# An antibody Fv against the Thermococcus HicA toxin

The surface covered by this binder runs from the β-strands of HicA, the toxin of a Thermococcus toxin-antitoxin pair, across a neighbouring loop to the C-terminal helix and tail. It offers hydrophobic side chains, charged groups and exposed backbone.

Target: MPMKRDHLVSTLTSKGFQKVTNRDHDWFFFVDPHTGEVYTQIRTKLSRGKKYKTLSDDLLQKIRRQLKFENKKQFTDYIKCTYTHVDHYNSLKQRGLI

Starting binder: VH: EVQLVESGGGLVQPGGSLRLSCAASGFSIDNGHMHWVRQAPGKGLEWVASIRVSSGIKSYADSVKGRFTISADTSKNTAYLQMNSLRAEDTAVYYCARPNLYFDYDSDPLIYQEYWGQGTLVTVSS VL: DIQMTQSPSSLSASVGDRVTITCRASQSIRNALAWYQQKPGKAPKLLIYSASSLESGVPSRFSGSRSGTDFTLTISSLQPEDFATYYCQQRYDGLTFGQGTKVEIK

Backbone model:
């Protein structure tokens, strides 16, 4: 199911990613919920522009993989707020990714 | 110009309370962490508390758990440290700090920079 | 809690000397280690983050390195403005500082 760009941006910024903007893109970097340490290896970018208001399923799966969510359900749970910033932090640490 | 300004320090008796403020200007505190770090006279640095402002996730050093509460008010662009049940060992200069991440306008390298306030002195004495 | 053992507690050095300061973590903290400089009456200033990344505006004579749980701050040629107290800080679990190293003029 396609998703609105603004909904994903709002979820990322409220739930564990720091938004950092340059000329061409909005970048999102994972941040430690407790210490504020930035993990730049856990990141994605979104283009700006009028035609990018809706994100395709293919792009959402690319974003999911870049942000190291394990599967579609975990990413869906994150967007629906049942999988939290702290949950993702714990998953990433347990998997040795941070 | 980015600034952090601490206030609210002073002299207080053991068992008393104080609330410290960290007013930010030149950026929004909303998208990031705010930290409190203290330094007793002649001693080293000690982390006290942190908050991720957008989510309200808070962390505390063991030495202050249950006595101190960190908070933030985005409408005032200010972080707070409520200090209760103060003890002599809480005497210190209290700093607030903010990690910041941005792209340089003239290039695209990601820049990490950390802003600190000037500190506010809290003295707890009987 | 992660303990950070910093050494030495103080040292005396001359302008131009190579200075090294070490911190040992009580457990793995990967690269989540920062180095700070602090001058009397001033707030700390970040020098190094992620063990070896130089903060913007910090002179290249400063460098950081990691070997396992041992971390080193090196000043390749000490300058008059480098006389200060230096702290390491782990950022892996909590935000624990080392005890500090005072660098004094000889």
């Amino acid at each position: 199911m396609p998703m609105k760009r603004d909904h994903l941006v709002s979820t990322l910024t409220s739930k564990g990613f720091q938004k950092v903007t340059n000329r061409d893109h909005d970048w999102f970097f994972f941040v430690d919920p407790h210490t504020g340490e930035v993990y730049t290896q856990i990141r994605t970018k979104l283009s700006r522009g009028k035609k990018y208001k809706t994100l395709s399923d293919d792009l959402l799966q690319k974003i999911r993989r870049q942000l190291k969510f394990e599967n579609k359900k975990q990413f869906t749970d994150y967007i629906k707020c049942t999988y939290t910033h702290v949950d993702h932090y714990n998953s990433l640490k347990q998997r040795g990714l941070i | 110009e980015v600034q952090l300004v601490e206030s609210g320090g002073g002299l207080v008796q053991p068992g008393g309370s104080l609330r410290l403020s960290c007013a930010a200007s030149g950026f929004s505190i909303d998208n990031g962490h705010m930290h409190w770090v203290r330094q007793a006279p002649g001693k080293g640095l000690e982390w006290v508390a942190s908050i991720r402002v957008s989510s309200g996730i808070k962390s505390y050093a063991d030495s202050v758990k249950g006595r101190f509460t960190i908070s933030a008010d985005t409408s005032k662009n200010t972080a707070y440290l409520q200090m209760n049940s103060l003890r002599a060992e809480d005497t210190a200069v209290y700093y607030c700090a903010r990690p910041n991440l941005y792209f340089d306008y003239d290039s695209d390298p990601l820049i990490y920079q950390e802003y600190w306030g000037q500190g506010t002195l809290v003295t707890v004495s009987s | 809690d992660i303990q950070m053992t910093q050494s030495p507690s103080s040292l005396s050095a001359s302008v131009g000397d190579r200075v090294t300061i070490t911190c040992r973590a009580s457990q793995s903290i990967r690269n989540a280690l920062a180095w700070y400089q602090q001058k009397p009456g001033k707030a700390p200033k970040l020098l190094i983050y992620s063990a070896s990344s130089l903060e913007s505006g910090v002179p290249s004579r400063f460098s950081g390195s990691r070997s396992g749980t041992d971390f080193t701050l090196t000043i390749s040629s000490l300058q008059p403005e480098d006389f200060a107290t230096y702290y390491c800080q782990q950022r892996y679990d909590g935000l624990t500082f080392g005890q500090g190293t005072k660098v004094e003029i000889k």

All structures and effects described here were computed from predicted interfaces, and none was measured. Binder residues carry H: or L: for the heavy or light chain, and target residues have no prefix. Numbering is sequential along each chain. Each trial mutated the parent sequence, meaning the best design up to that point.

## The loop around Glu37 and the adjoining strands

In trial 1, introducing L:A32K raised the binder's predicted affinity. L:Ala32, in CDR-L1, had only grazed Glu37. The lysine formed a salt bridge with that glutamate, lay against Tyr39 and hydrogen-bonded to the Val38 backbone. Its reach and positive charge probably explain the gain, which came even though H:Asn31 lost contacts with Gln18 and Lys19. The mutation was carried forward.

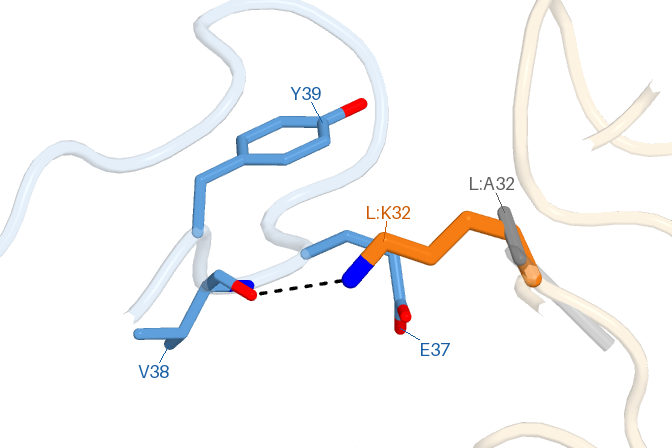
L:A32K beside Glu37, Val38 and Tyr39, with the old side chain gray, the new one orange and target residues blue. Dashes in these pictures mark polar contacts in a single prediction; the text goes by what most predictions agree on, which may be fewer bonds.

In trial 2, L:L95F produced much looser predicted binding than the parent sequence. Both leucine and phenylalanine at this CDR-L3 position rested against Thr35, but the binder shifted, losing the contact of H:Tyr105 with Trp27 and the hydrogen bond from L:Arg30 to Gly96. The ring may have been too bulky to fit without displacing the Fv. Leucine stayed.

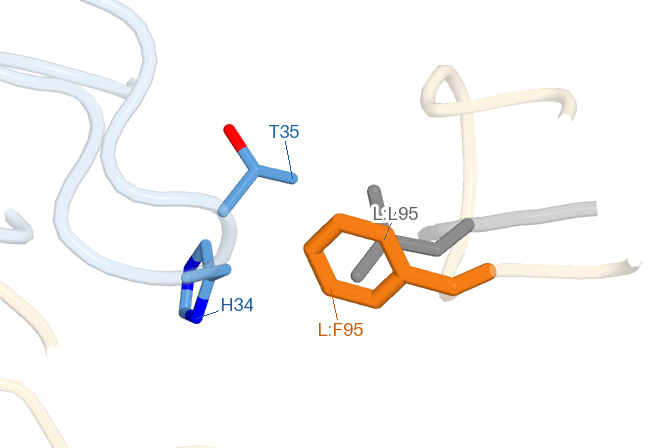
L:L95F with target residues His34 and Thr35.

The binder bearing H:N31T, in trial 3, was predicted to stick about as well as the parent sequence. Asparagine and threonine alike only brushed Gln18 from CDR-H1, so there was apparently little to gain or lose. The mutation was not kept.

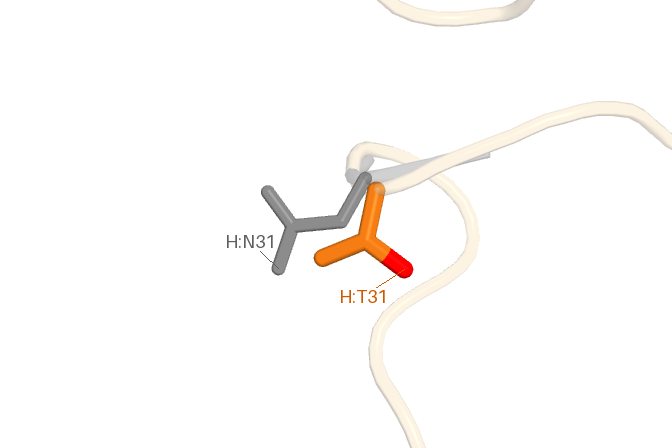
H:N31T, with no target residue near enough to be drawn.

Trial 4 combined H:F103A/L:K32Y, which made the modelled binding worse. In CDR-H3, H:Phe103 had covered Val20 and Phe29, whereas alanine scarcely reached Val20 and Thr21. L:Tyr32 lay against Glu37, Tyr39 and Ile98 but lacked the lysine's salt bridge and its hydrogen bond to Val38, and the pose moved. Lost hydrophobic cover, lost charge pairing or both could be responsible. Neither mutation was retained.

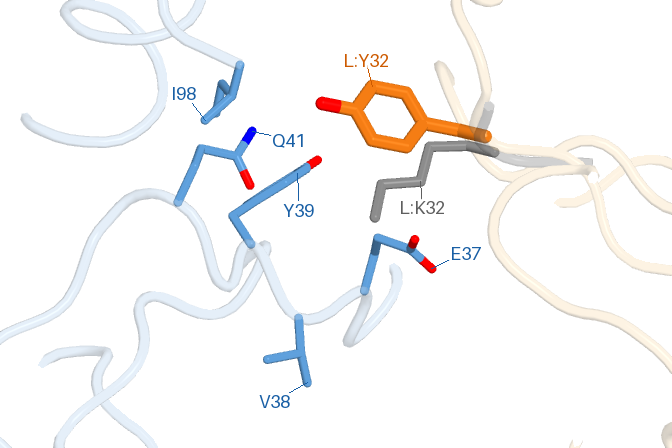
L:K32Y among Glu37, Val38, Tyr39, Gln41 and Ile98.

In trial 5, H:L101G/L:R91L was predicted to be a strongly affinity-reducing change. In the parent, L:Arg91 of CDR-L3 formed a salt bridge with Glu37 and bonded to Thr35 through its own backbone, while H:Leu101 of CDR-H3 lightly touched Gly36 and Val38. The variant could not be placed reliably, so its contacts are unknown. Removing the charge is a plausible cause, although glycine may also have loosened CDR-H3. The pair was dropped.

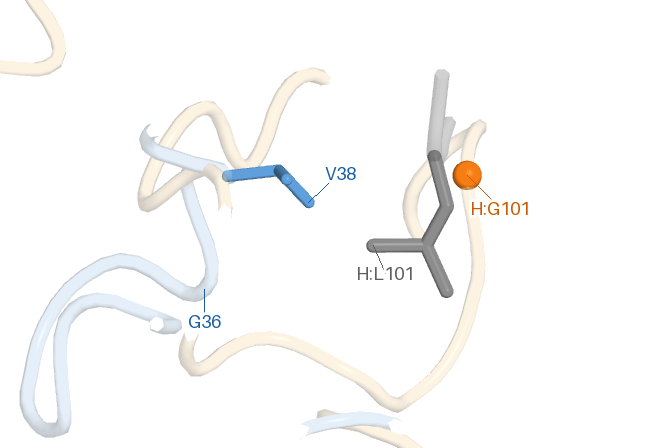
H:L101G laid onto the parent's pose, near Gly36 and Val38.

## The Pro33 and Glu37 sides of the loop

Introducing H:H33N/H:R52Y in trial 6 left predicted affinity about where it was. In CDR-H1, asparagine preserved the histidine's hydrogen bond to the Pro33 backbone and its contact with Gly36, but not that with Thr35. In CDR-H2, tyrosine kept the arginine's contact with His85 and added Gly16, Val31 and Pro33. The binder also shifted, and L:Lys32 lost its bond to Val38, so gains and losses may have cancelled. The parent sequence stood.

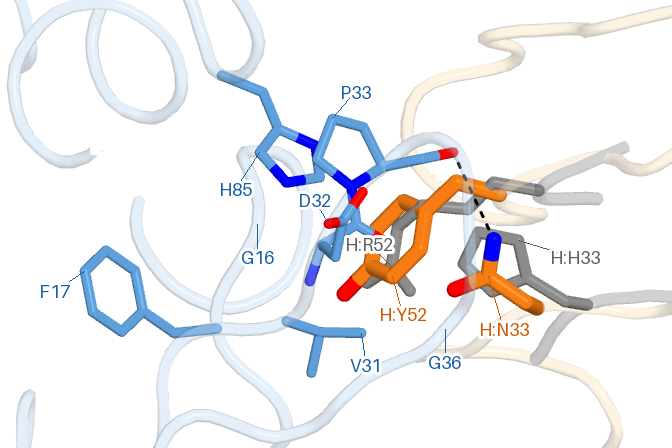
H:H33N/H:R52Y with target residues including Gly16, Val31, Pro33, Gly36 and His85.

In trial 7, L:K32I/L:R91N gave far looser computed binding than the parent sequence and was discarded. Both light-chain residues that had formed salt bridges with Glu37 became neutral. No dependable pose emerged to show new contacts, but the result fits the idea that this glutamate needs positive partners.

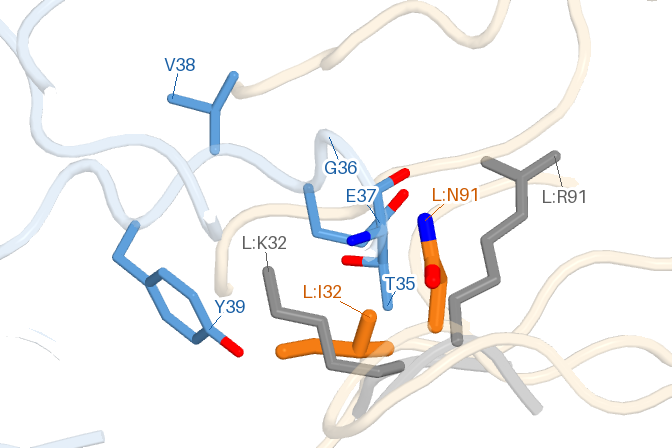
L:K32I/L:R91N laid onto the parent's pose, beside the target loop from Thr35 to Tyr39.

## The C-terminal tail and the CDR-H2 edge

The binder bearing H:S54A/L:Y92R, in trial 8, was predicted to stick better than the parent sequence. H:Ser54 in CDR-H2 had no steady contact, and alanine just reached Thr13. In CDR-L3, L:Tyr92 had leaned on Lys93 and Ile98 and hydrogen-bonded with both, while arginine kept only the bond to the Ile98 backbone. A positive charge may suit the end of the target chain. Elsewhere, H:Asn31 and H:Arg52 gained bonds to the backbone of Lys19 and Thr13, respectively. The local contacts do not clearly explain the gain, and neither mutation can be credited alone. Both were carried forward.

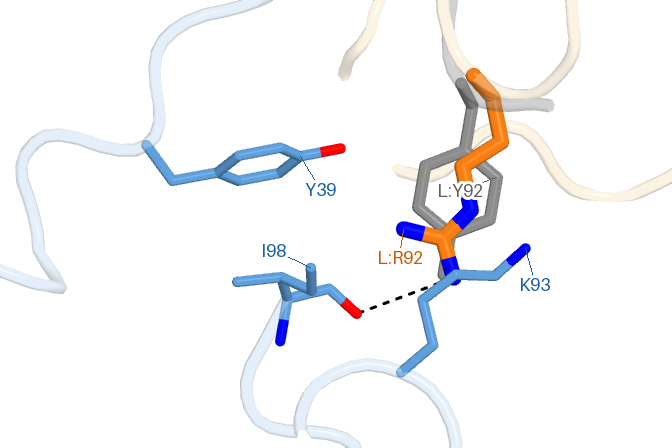
L:Y92R with Tyr39, Lys93 and Ile98.

In trial 9, H:S50P/L:R30Y made predicted binding much worse. L:Arg30 in CDR-L1 had lain along Ile98 and bonded to its backbone, whereas tyrosine found no lasting contact. Serine and proline at H:50 both barely met His34, but proline lacks a backbone NH and could have strained the start of CDR-H2. H:Leu101 also came away from Val20 and Phe29. The pair was not kept.

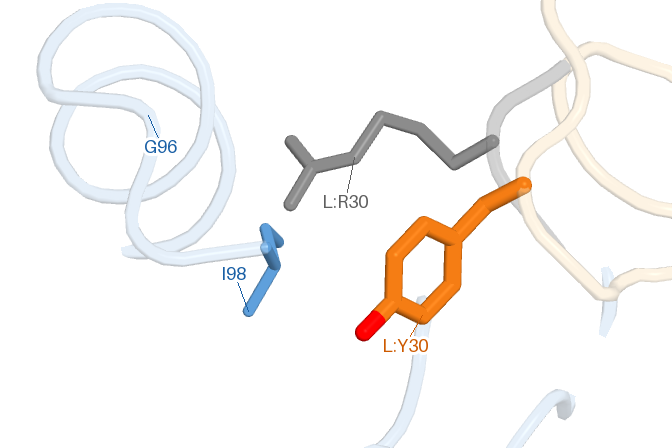
L:R30Y near Gly96 and Ile98.

Trial 10 tested L:R30Y/L:S50Y, an affinity-reducing change in the prediction. L:Tyr30 again gave up the arginine's hold on Ile98. In CDR-L2, L:Tyr50 made fuller contact with Glu37 than serine had and bonded to the Val38 backbone, yet the pair still fell short and was dropped. L:R30Y is the shared suspect in this trial and the previous one, though it was never tested alone.

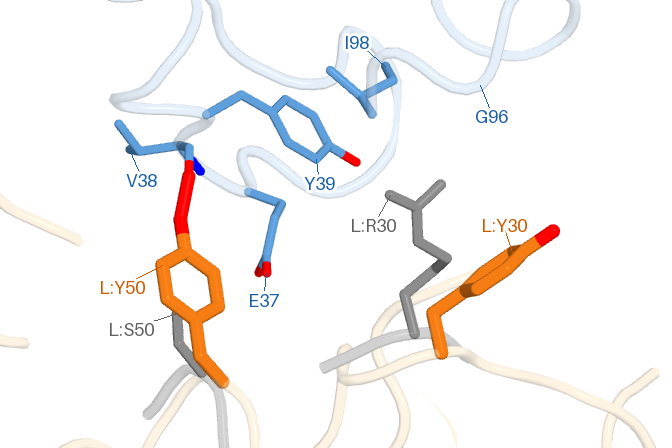
L:R30Y/L:S50Y with Glu37, Val38, Tyr39, Gly96 and Ile98.

## Around His34 and Thr35

Introducing H:P99R/L:G94Y in trial 11 raised predicted affinity. H:Pro99, at the base of CDR-H3, had made no stable contact, and arginine there reached Glu37 to form a salt bridge. In CDR-L3, L:Gly94 had only skimmed Thr35, while tyrosine settled against His34. H:Tyr112 also gained contact with Val38. Both the added charge pairing and the aromatic packing could have helped, and both mutations entered the parent sequence.

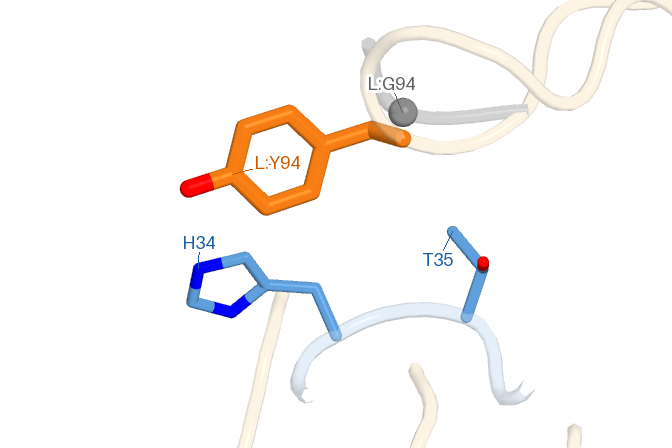
L:G94Y beside His34 and Thr35.

In trial 12, H:S50D/H:I57T produced much looser modelled binding than the new parent. Aspartate pressed against His34 and Thr35, where serine had hardly touched the loop. Further along CDR-H2, threonine gave up most of the isoleucine's contact with Pro33 and lost His85. H:His33 also lost its bonds to the Asp32 and Pro33 backbone. Burying a carboxylate and shrinking a hydrophobic contact are both plausible costs. Neither mutation was retained.

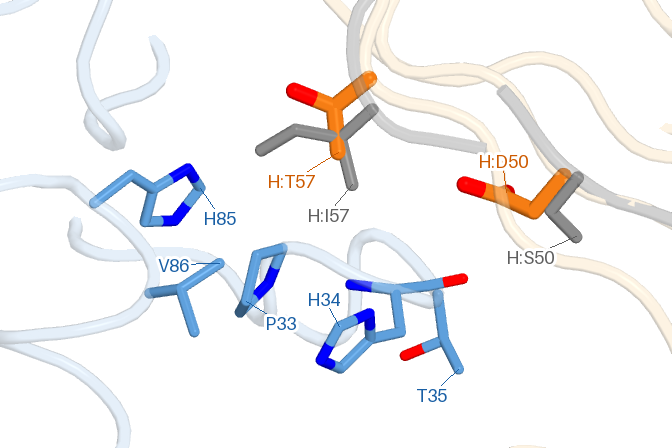
H:S50D/H:I57T with Pro33, His34, Thr35, His85 and Val86.

## The Val20 patch and the CDR-L3 contacts

In trial 13, H:Y102M/L:R92K made the computed binding worse. Methionine, like tyrosine at this CDR-H3 position, only grazed Val20. L:Arg92 had hydrogen-bonded with Tyr89 and Ile98 despite the nearby positive charge of Lys93, whereas lysine made only faint contact with Asp32 and Tyr89. This suggests that charge alone may not replace arginine's hydrogen-bonding geometry, although the methionine may have contributed. The parent was unchanged.

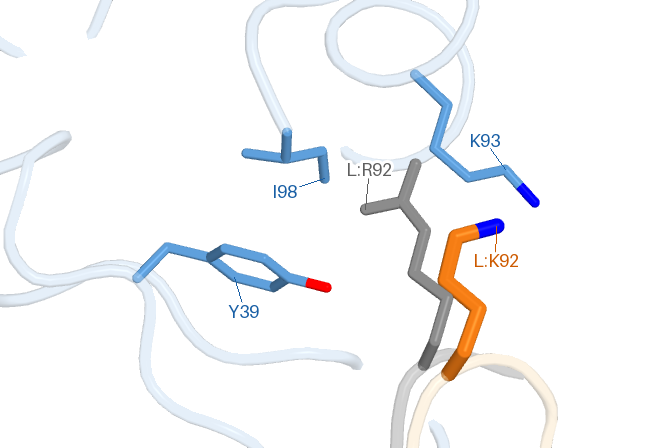
L:R92K with Tyr39, Lys93 and Ile98.

The binder bearing H:L101F/L:L95I, in trial 14, was expected to stick about as well as the parent sequence. Phenylalanine kept the leucine's contacts with Gln18 and Val38 but lost Val20, and L:Ile95 sat against Thr35 as leucine had. These hydrophobic exchanges appeared tolerable together, but they were not adopted.

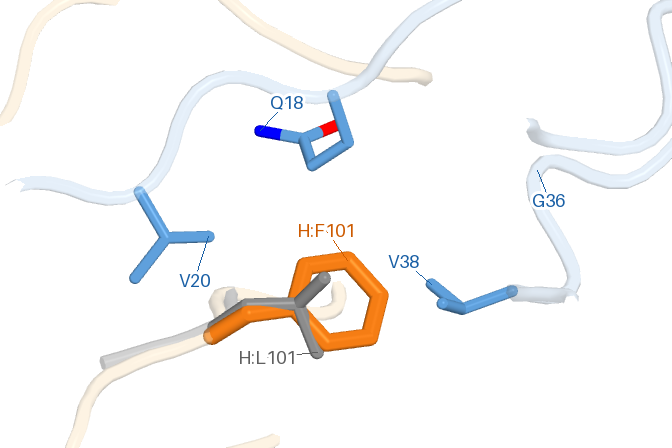
H:L101F among Gln18, Val20, Gly36 and Val38.

In trial 15, H:Y102I/L:Y94E was predicted to be affinity-reducing. Contact between H:102 and Val20 remained marginal. Glutamate at L:94 lost the tyrosine's packing against His34 and barely reached Thr35, and heavy-chain bonds to Lys19 and Thr13 disappeared. Losing the ring beside His34 is the more visible explanation, but it was not isolated. The pair was dropped.

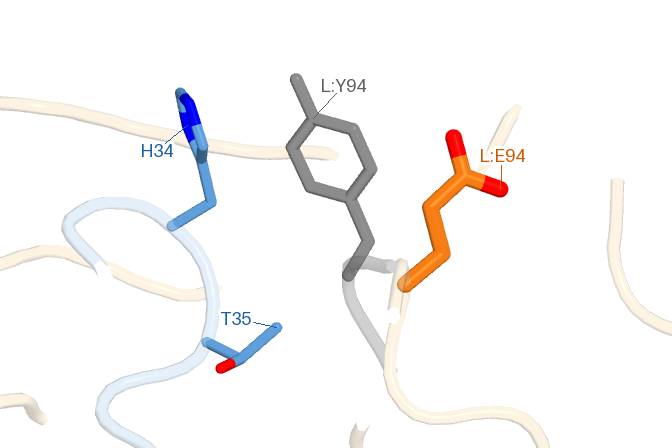
L:Y94E near His34 and Thr35.

Introducing H:Y102Q/L:L95N in trial 16 lowered predicted affinity, and the parent was kept. Glutamine still only brushed Val20, and asparagine still met Thr35, although H:His35 lost its contact with that threonine. The contacts explain little here. A polar amide may suit L:95 poorly, but every variant that replaced H:Tyr102 fared worse, so that tyrosine may also support the shape of CDR-H3.

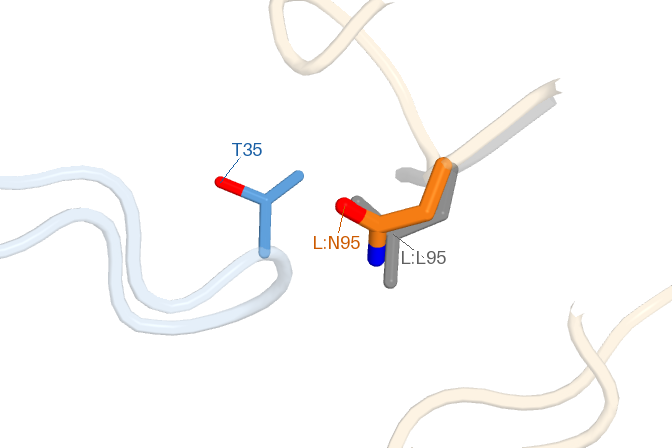
L:L95N beside Thr35.

## The whole interface

The best design was the one made in trial 11, carrying H:S54A/H:P99R/L:A32K/L:Y92R/L:G94Y. It was predicted to bind far better than the starting binder, and its interface was modelled with confidence.

Final binder: VH: EVQLVESGGGLVQPGGSLRLSCAASGFSIDNGHMHWVRQAPGKGLEWVASIRVASGIKSYADSVKGRFTISADTSKNTAYLQMNSLRAEDTAVYYCARRNLYFDYDSDPLIYQEYWGQGTLVTVSS VL: DIQMTQSPSSLSASVGDRVTITCRASQSIRNKLAWYQQKPGKAPKLLIYSASSLESGVPSRFSGSRSGTDFTLTISSLQPEDFATYYCQQRRDYLTFGQGTKVEIK

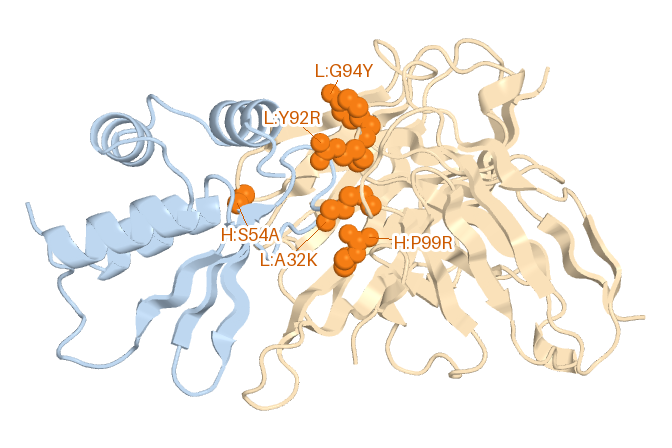
The final complex, with the target pale blue, the binder pale orange and side chains that differ from the start as orange spheres.

The predictions favor, most clearly, positive side chains around Glu37, supplied here by L:Lys32, L:Arg91 and H:Arg99. Only the lysine's benefit was isolated, but every variant that neutralized L:32 or L:91 lost ground. At the target's C-terminus, they favor arginines at L:30 and L:92 that can hydrogen-bond to the Ile98 backbone.

Along the loop, the favored arrangement has an aromatic ring at L:94 against His34, a medium-sized aliphatic residue at L:95 against Thr35, isoleucine at H:57 against Pro33, and a hydrogen-bonding side chain at H:33 facing the backbone. On the strands, it has hydrophobic cover from H:Leu101, H:Phe103 and H:Leu110 over the patch of Val20, Trp27 and Phe29, with H:Asp106 pairing with Arg23 at the edge.

The predictions argue directly against phenylalanine at L:95. On the weaker evidence of paired mutations, they also favor keeping H:Tyr102 and H:Phe103, and avoiding proline or aspartate at H:50, tyrosine at L:30, lysine at L:92, glutamate at L:94 and asparagine at L:95.